# Fitting an antibody Fv to a KEOPS complex subunit

How can a binder grip a surface where acidic, basic and hydrophobic side chains lie close together? A charge that suits one residue may repel its neighbor, and covering a polar group costs it water. That is the problem posed by this site, formed by strands and an adjacent helix of a KEOPS complex subunit from Candidatus Thermoplasmatota. All structures and binding effects here are model predictions, not experimental findings.

Target sequence: MRSAVIEIEFEERKDLDIIFRSVKPEVEKEIPKTKVSIEKIDNKMMILRIESKDTSSLRAACNSFLRWIETARSVKEVIEVEDN

Starting binder: VH: DVQLQESGPSLVKPSQTLSLTCSVTGDSIDDDRWSWIRKFPGNRLEYMGYVDSPKNKDYNPSLKSRISITRDTSKNQYYLDLNSVTTEDTATYYCANLSNGYWGQGTLVTVSA VL: DIVLTQSPATLSVTPGNSVSLSCRASQSISSLLHWYQQKSHESPRLLIKAASRLVSGIPSRFSGSGSGTDFTLSINSVETEDFGMYFCQQILGFHKTFGGGTKLEIK

The predicted pose of the binder on its target:
Amino acid sequence: MRSAVIEIEFEERKDLDIIFRSVKPEVEKEIPKTKVSIEKIDNKMMILRIESKDTSSLRAACNSFLRWIETARSVKEVIEVEDN
Amino acid sequence: DVQLQESGPSLVKPSQTLSLTCSVTGDSIDDDRWSWIRKFPGNRLEYMGYVDSPKNKDYNPSLKSRISITRDTSKNQYYLDLNSVTTEDTATYYCANLSNGYWGQGTLVTVSA
Amino acid sequence: DIVLTQSPATLSVTPGNSVSLSCRASQSISSLLHWYQQKSHESPRLLIKAASRLVSGIPSRFSGSGSGTDFTLSINSVETEDFGMYFCQQILGFHKTFGGGTKLEIK
């Protein structure tokens, strides 16, 4: 088994909450031979834990979740601009 | 104001199943991780496992063959089932949200013939 | 599993003095460690999140430091209400193991 822990620190609680809520459904999807969890700590940090059968699966899962986090951040920025 | 409360039997016979309920008030259990921890005589704490959703749960490997943690969001409760207990399972059992540091008061369960 | 070793097992102190409690991890856990206090017949109370983040409502005489494998909980000017058990907990992995505890008692 191979594992990775991704710690992401946020300057604003609202950014953390938006991204966490956007990524959580993807965490809850079943991924073959891969286990994922996500937690918020102290309204400032998000922890993503990934455990996979092998290094290839781990890398794929990490890349997938990092892309989802980036997508969620982009959508949040569009919403904030339109609320001006 | 979040409160957790354990309930269930205080005495269980060897080979039976220990079943406990954690009732949560003041917040919904839908989007958070809910854990069971036990404290043995001698003050050793053991993380037993968690449930986040029906498919997002994990257990301590030492308990994996005997443990089940489930939830019922309509009752705002989650549950511990520990099968085939022995006297070594005698402990104070806590439900907890470890991310936020919320703990129940604990319930002592004695396993004895 | 990640093993947390707390030392000392028992620490005797006169109220008003300061103490430090140690927690060492068997591998690097970054800053992903919590500190708890547990008094007799009470549930554990979270004091410090993520090595150094004091929980709201916890007295400022408590502080945490460290990263990697070595962590310290400090209590400046111990008060009589502070006596009890102190546990560290790692939150790096899926299985959030606990240290064996340090008993803080009156000298």

Binder residues are marked HC (heavy chain) or LC (light chain), and unmarked residues belong to the target. Numbering is sequential along each chain. Each variant is built on, and compared with, the best design so far.

## CDR-L3 and the target strands

Q: What does LC G93V do in CDR-L3?

A: It is predicted to be harmful. The glycine makes a backbone hydrogen bond to target R49, whereas the valine variant cannot be placed on the target with confidence. A branched side chain may crowd this spot, though the uncertain structure cannot confirm that.

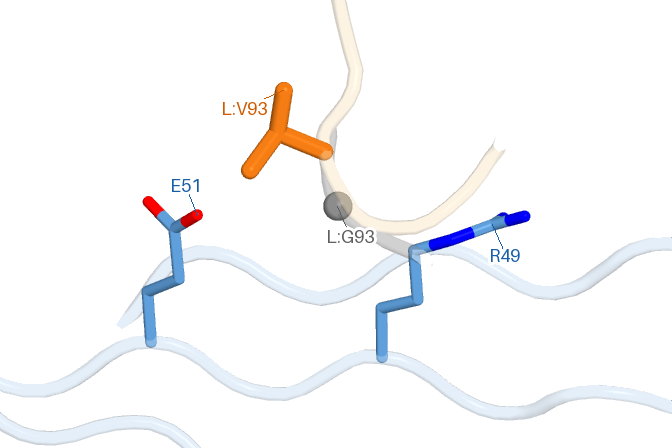
LC G93V near target R49 and E51, with the old side chain in gray, the new one in orange and target residues in blue. The close-ups each come from a single predicted structure, whose polar contacts are dashed; some don't hold up in repeat predictions, and the text doesn't count them.

Q: How does lysine fare at the same position, as LC G93K?

A: Predicted binding is reduced. The backbone bond to R49 disappears, and lysine only grazes target S3 and R49. LC R53 also stops packing against D42. Taken with the valine result, this suggests that the loop needs glycine's small size or backbone freedom.

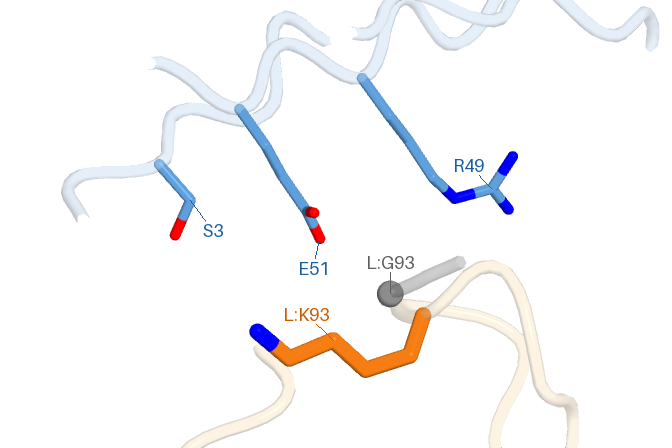
LC G93K with target S3, R49 and E51.

Q: Next door, what is the effect of LC L92N?

A: It is predicted to be harmless, with no gain. Asparagine gives up leucine's packing on target V5 but keeps the backbone bond to R49, which needs no particular side chain. Elsewhere, HC D31 gains a salt bridge to R21. The starting design stays.

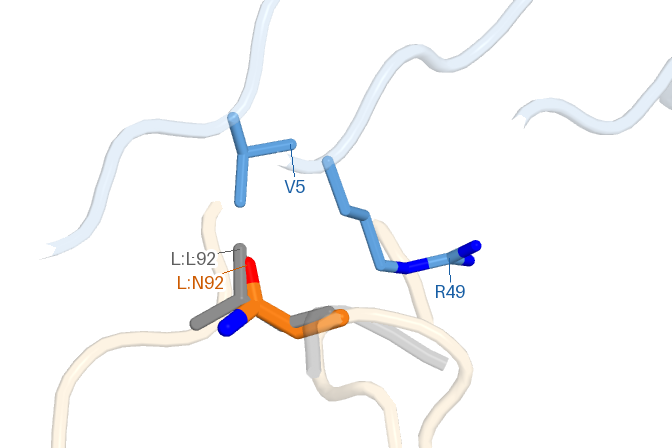
LC L92N with target V5 and R49.

## CDR-H1, CDR-H2 and CDR-L2

Q: What happens when HC R33W and HC Y50I are made together?

A: The predicted effect is negative. In CDR-H1, arginine forms a salt bridge with target E39 but lies near the positive R49. Tryptophan loses that bridge, packs on S37 and E39, and hydrogen bonds to the I38 backbone. In CDR-H2, isoleucine loses tyrosine's light touch on S37. This variant cannot show which change is responsible.

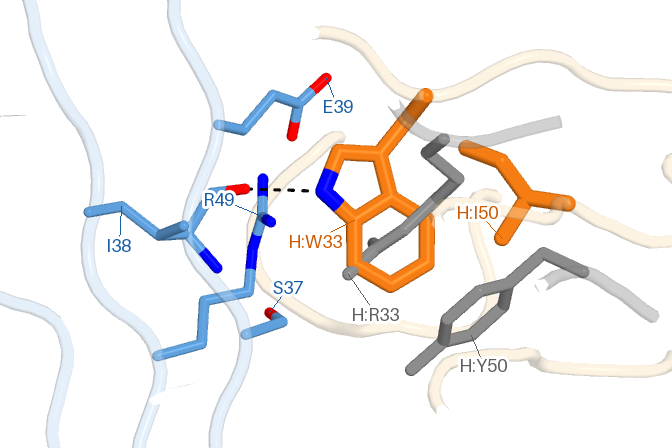
HC R33W and HC Y50I with target S37, I38, E39 and R49.

Q: What about exchanging basic residues, with HC K55R and LC R53K?

A: Predicted binding is unchanged. HC K55 in CDR-H2 packs and pairs with target E30, while arginine merely brushes E28 and E30. In CDR-L2, lysine keeps the salt bridge to E9 but loses arginine's contacts with D42. These ion pairs may contribute little, as is common where water competes for them. Neither change is kept.

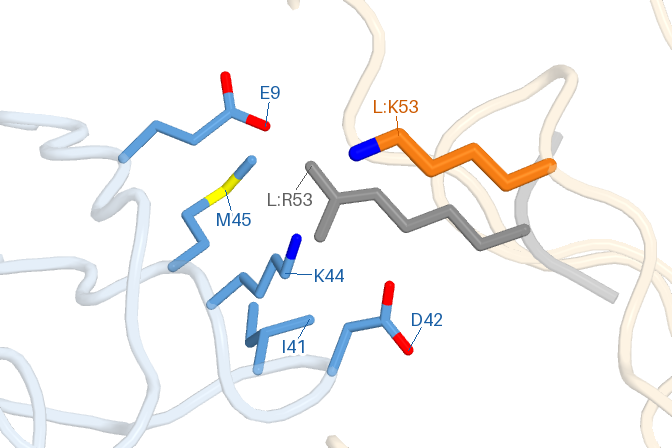
LC R53K with target E9, D42 and neighboring residues.

Q: What follows from HC D52F, in CDR-H2 facing the target helix?

A: Predicted binding is improved, and the change is carried forward. Aspartate pairs with target K24 but sits close to the negative E28. Phenylalanine packs against K24, V27, E28 and I38, probably trading charge repulsion for burial of nonpolar surface, including the carbon stems of the charged residues. K24 finds new partners in a salt bridge with HC D31 and a backbone hydrogen bond with HC D30.

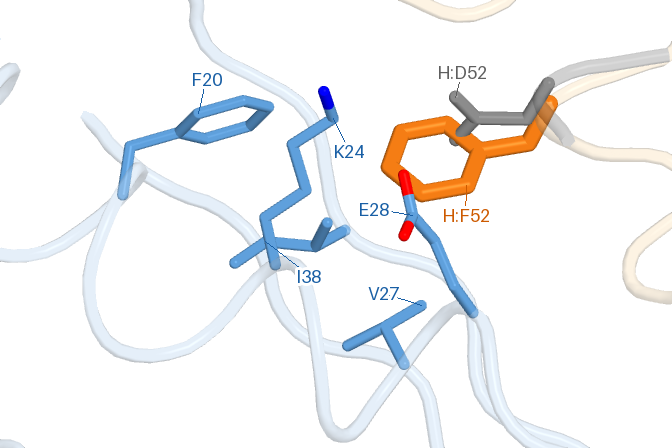
HC D52F with target F20, K24, V27, E28 and I38.

Q: What does HC K55R do alone on this background?

A: It is predicted to be harmless but no better, so lysine stays. Packing on target E30 gives way to glancing contact with E28 and E30. Elsewhere, HC D30 pairs with K24 and HC N100 bonds to the D42 backbone, while HC D32 comes near the like-charged E39. These shifts may offset one another.

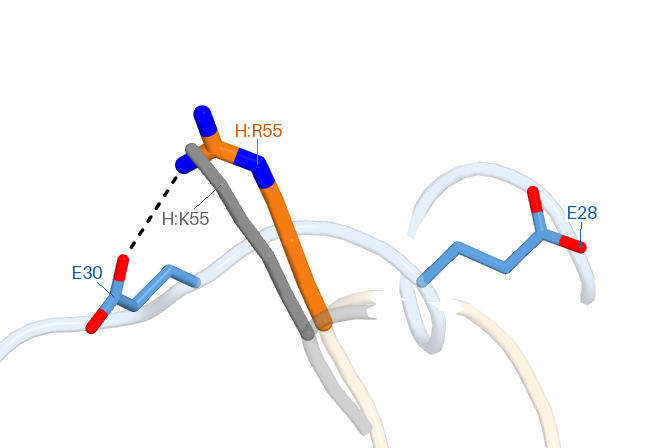
HC K55R with target E28 and E30.

## The light chain loops

Q: How does LC L92Y compare with leucine?

A: It is predicted to be helpful and joins the best design so far. Leucine now packs on target V5, I79 and V81. Tyrosine keeps only the V5 packing and the backbone bond to R49, while HC D30 gains a salt bridge to K24. A broad ring may suit this strand surface, but the local contacts do not explain the gain.

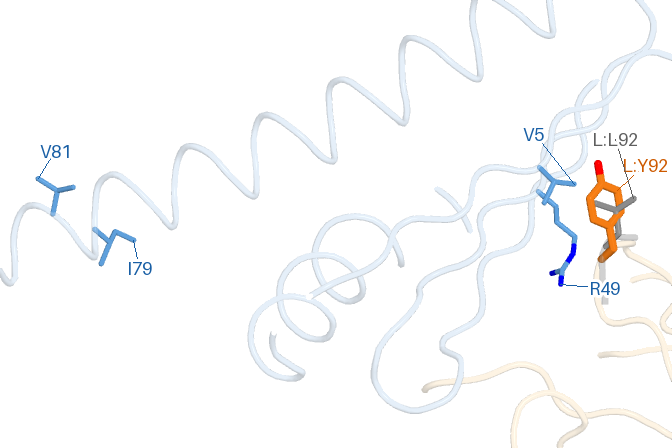
LC L92Y with target V5, R49, I79 and V81.

Q: What is the effect of LC R53K by itself?

A: The predicted effect is neutral, and arginine stays. Its salt bridges to target E9 and D42 are replaced by lysine's faint contact with E9 and M45. HC S99 gains packing on I41, and HC R33 loses a hydrogen bond to S37. Again, the CDR-L2 ion pairs appear dispensable.

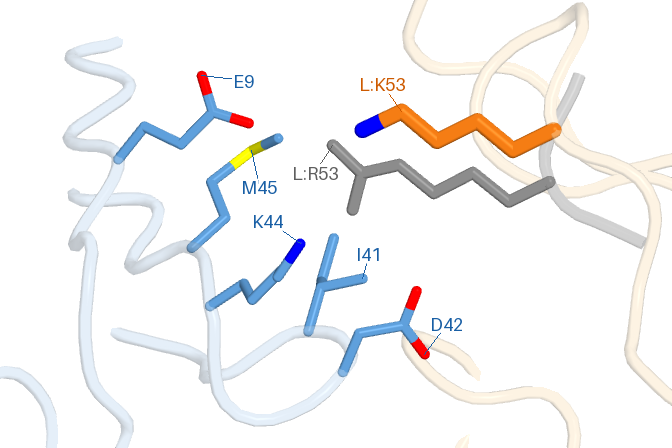
LC R53K with target E9, D42 and M45.

Q: What comes of combining LC L32N and LC K96G?

A: Predicted binding is reduced. Leucine in CDR-L1 packs on target E7 and I47, whereas asparagine scarcely reaches E7. In CDR-L3, glycine removes lysine's salt bridge to E39, along with its closeness to the positive R49. The hydrogen bonds from LC S30 to E7 and from LC G93 to R49 also go. The light chain seems to sit less snugly, but either change could be the cause.

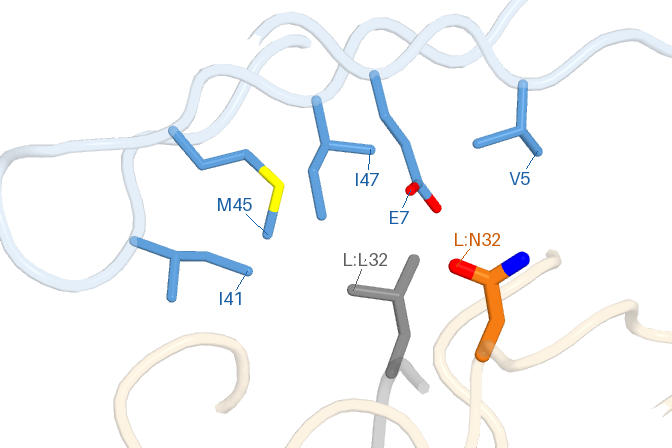
LC L32N with target E7, I47 and neighboring residues.

Q: What happens when LC Y92F removes the hydroxyl?

A: Predicted binding is unchanged. Phenylalanine preserves the packing on target V5 and the backbone bond to R49. Since the two aromatics fare alike, and asparagine only matches leucine, the ring probably matters more than the hydroxyl. Tyrosine is retained.

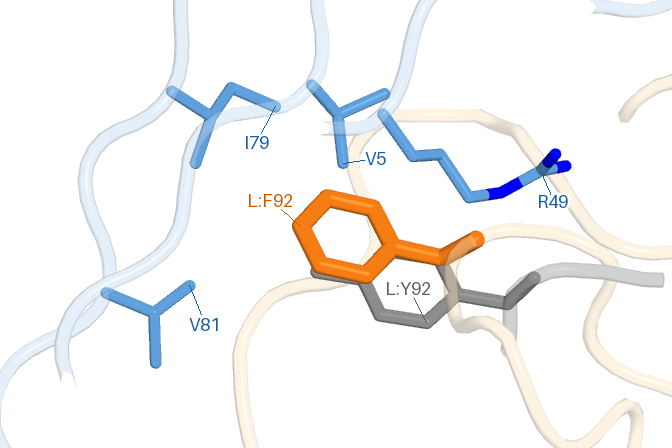
LC Y92F with target V5, R49, I79 and V81.

## Around target E39 and D42

Q: How does HC R33K fare?

A: The change is predicted to be harmless, without benefit, and is not kept. Lysine packs on target S37 where arginine makes a hydrogen bond. It still packs and pairs with E39 and still lies near R49, so the balance of attraction and repulsion is probably much the same.

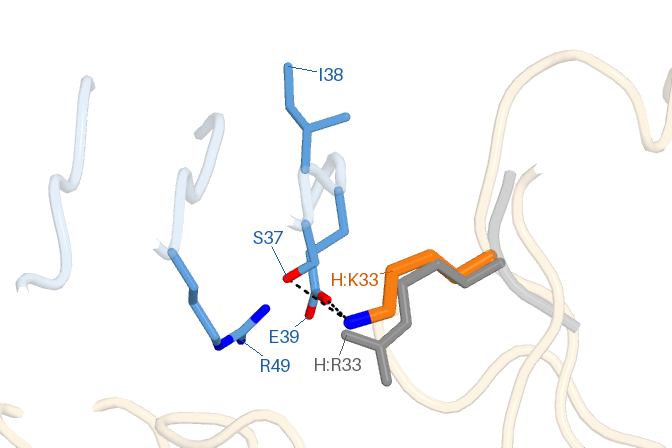
HC R33K with target S37, E39 and R49.

Q: What does reversing a charge with LC R53E do?

A: Predicted binding is unchanged, although the salt bridges to target E9 and D42 vanish and glutamate lies near the negative D42. The contacts alone would suggest a penalty. Together with the lysine variants, this points to a forgiving position, perhaps well exposed to water. Arginine remains.

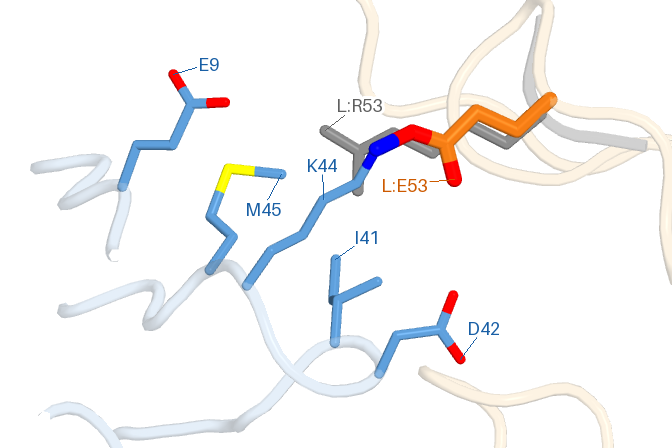
LC R53E with target E9, D42 and M45.

Q: What about a neutral side chain in CDR-H1, with HC R33Q?

A: The predicted effect is positive, and glutamine is adopted. It keeps the hydrogen bond to target S37 and the packing on E39, while shedding both the salt bridge and the like-charge encounter with R49. Because LC K96 already pairs with E39, a positive charge here may cost more than it earns, which also fits the lysine result.

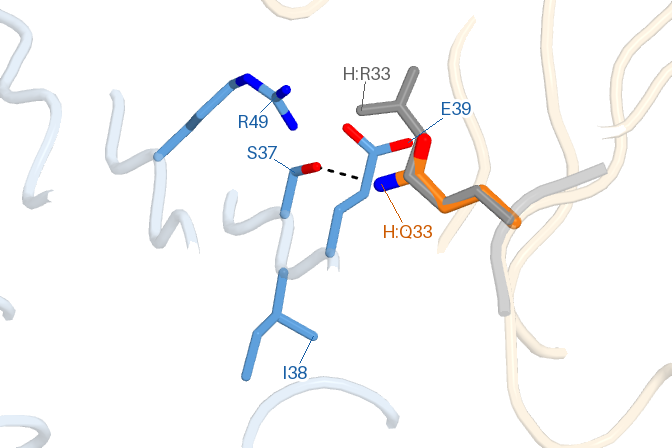
HC R33Q with target S37, E39 and R49.

## The heavy chain loops

Q: What does HC Y50I do on its own?

A: It is predicted to be harmful. Tyrosine only skims target V36 and S37, and isoleucine makes no lasting contact. However, the HC Q33 hydrogen bond to S37 and the HC D30 salt bridge to K24 are also lost, so the ring may support the neighboring loop. This change could account for the earlier loss alongside HC R33W, leaving tryptophan's own effect unknown.

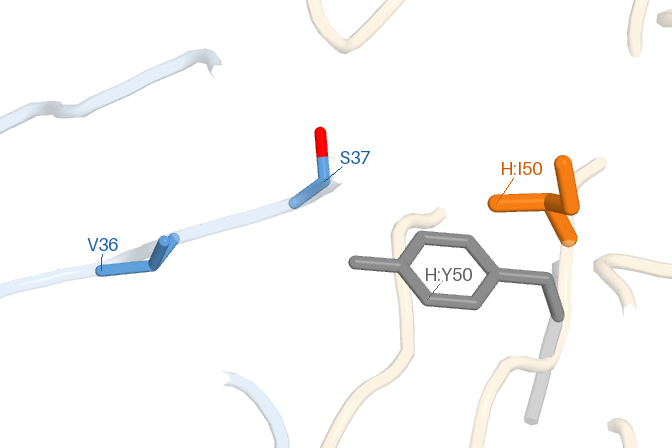
HC Y50I with target V36 and S37.

Q: What results from HC W34L together with HC K55R?

A: Predicted binding is improved, and both changes are carried forward. Neither residue at HC 34 makes steady target contact, and arginine at HC 55 packs and pairs with E30 just as lysine does. The differences lie elsewhere: HC D31 gains packing on F20 and a salt bridge to K40, and HC S99 packs on I41. Leucine may reposition CDR-H1, since HC K55R alone is neutral on an earlier background, but no variant isolates HC W34L.

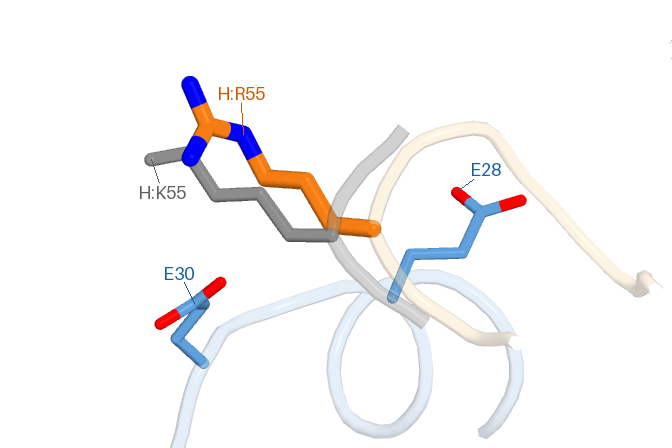
HC K55R with target E28 and E30.

Q: How does the pair HC F52L and HC N100G fare?

A: The predicted effect is negative. Phenylalanine covers target F20, K24, V27 and I38, while the smaller leucine reaches only K24. In CDR-H3, glycine loses asparagine's hydrogen bonds to the backbone of K40 and D42. Nearby polar contacts rearrange, with HC D32 replacing HC D31 as the partner of K40. Lost packing and lost hydrogen bonds are both plausible causes and cannot be separated here.

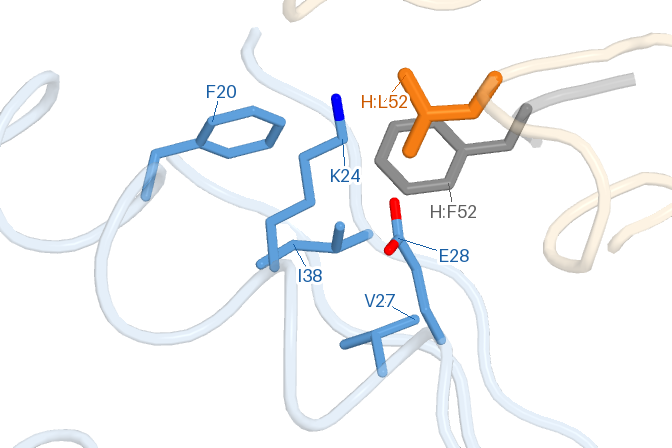
HC F52L with target F20, K24, V27, E28 and I38.

Q: What is the effect of HC D31N in CDR-H1?

A: Predicted binding is reduced. Aspartate packs on target F20 and forms salt bridges with K24 and K40, but asparagine has only fleeting contact with F20 and K40. HC F52 also loses its packing on F20 and I38, and HC Q33 its bond to S37. As the two side chains are similar in size, the negative charge is probably what holds the loop here.

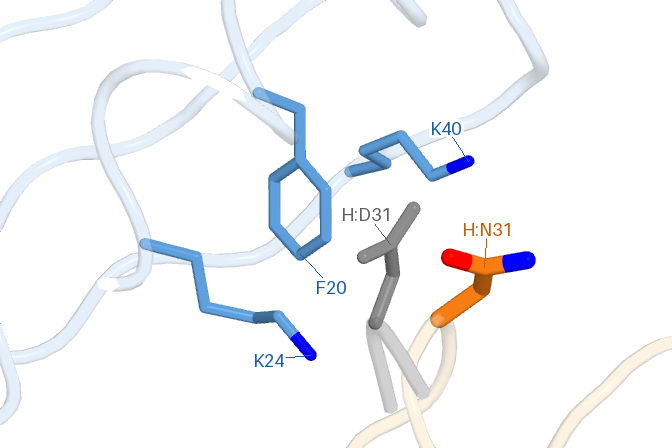
HC D31N with target F20, K24 and K40.

## What this target wants from a binder

The best design overall carries HC R33Q, W34L, D52F and K55R, plus LC L92Y. Its predicted binding is far better than that of the starting design, and its interface is modelled with confidence.

Final binder: VH: DVQLQESGPSLVKPSQTLSLTCSVTGDSIDDDQLSWIRKFPGNRLEYMGYVFSPRNKDYNPSLKSRISITRDTSKNQYYLDLNSVTTEDTATYYCANLSNGYWGQGTLVTVSA VL: DIVLTQSPATLSVTPGNSVSLSCRASQSISSLLHWYQQKSHESPRLLIKAASRLVSGIPSRFSGSGSGTDFTLSINSVETEDFGMYFCQQIYGFHKTFGGGTKLEIK

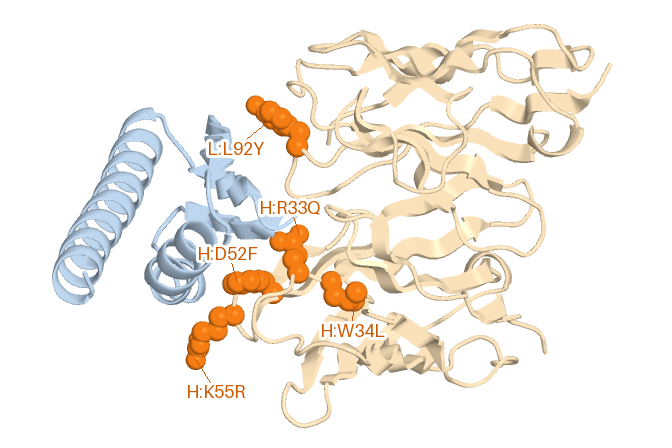
The whole final complex, with the target in pale blue, the binder in pale orange and side chains that differ from the start as orange spheres.

On the heavy chain, the predictions favor phenylalanine at HC 52 against target F20, K24, V27 and I38, and a negative charge at HC 31 to meet K24 and K40. They favor neutral, polar glutamine at HC 33 beside S37 and E39, and tyrosine at HC 50 despite its slight direct contact. HC L34 and R55 are supported only as a pair.

On the light chain, they favor an aromatic ring at LC 92 over V5 and glycine at LC 93, both making backbone bonds to R49. LC F94 packs broadly across the strands but is untested. LC L32, LC K96 and HC N100 are worth keeping, though each is changed only alongside another residue. LC 53 tolerates either charge.

The predictions argue against adding a side chain at LC 93, neutralizing HC 31 or replacing the HC 50 ring with isoleucine. They also disfavor charges at HC 33 and HC 52 that gain a salt bridge only by sitting beside a like charge on the target.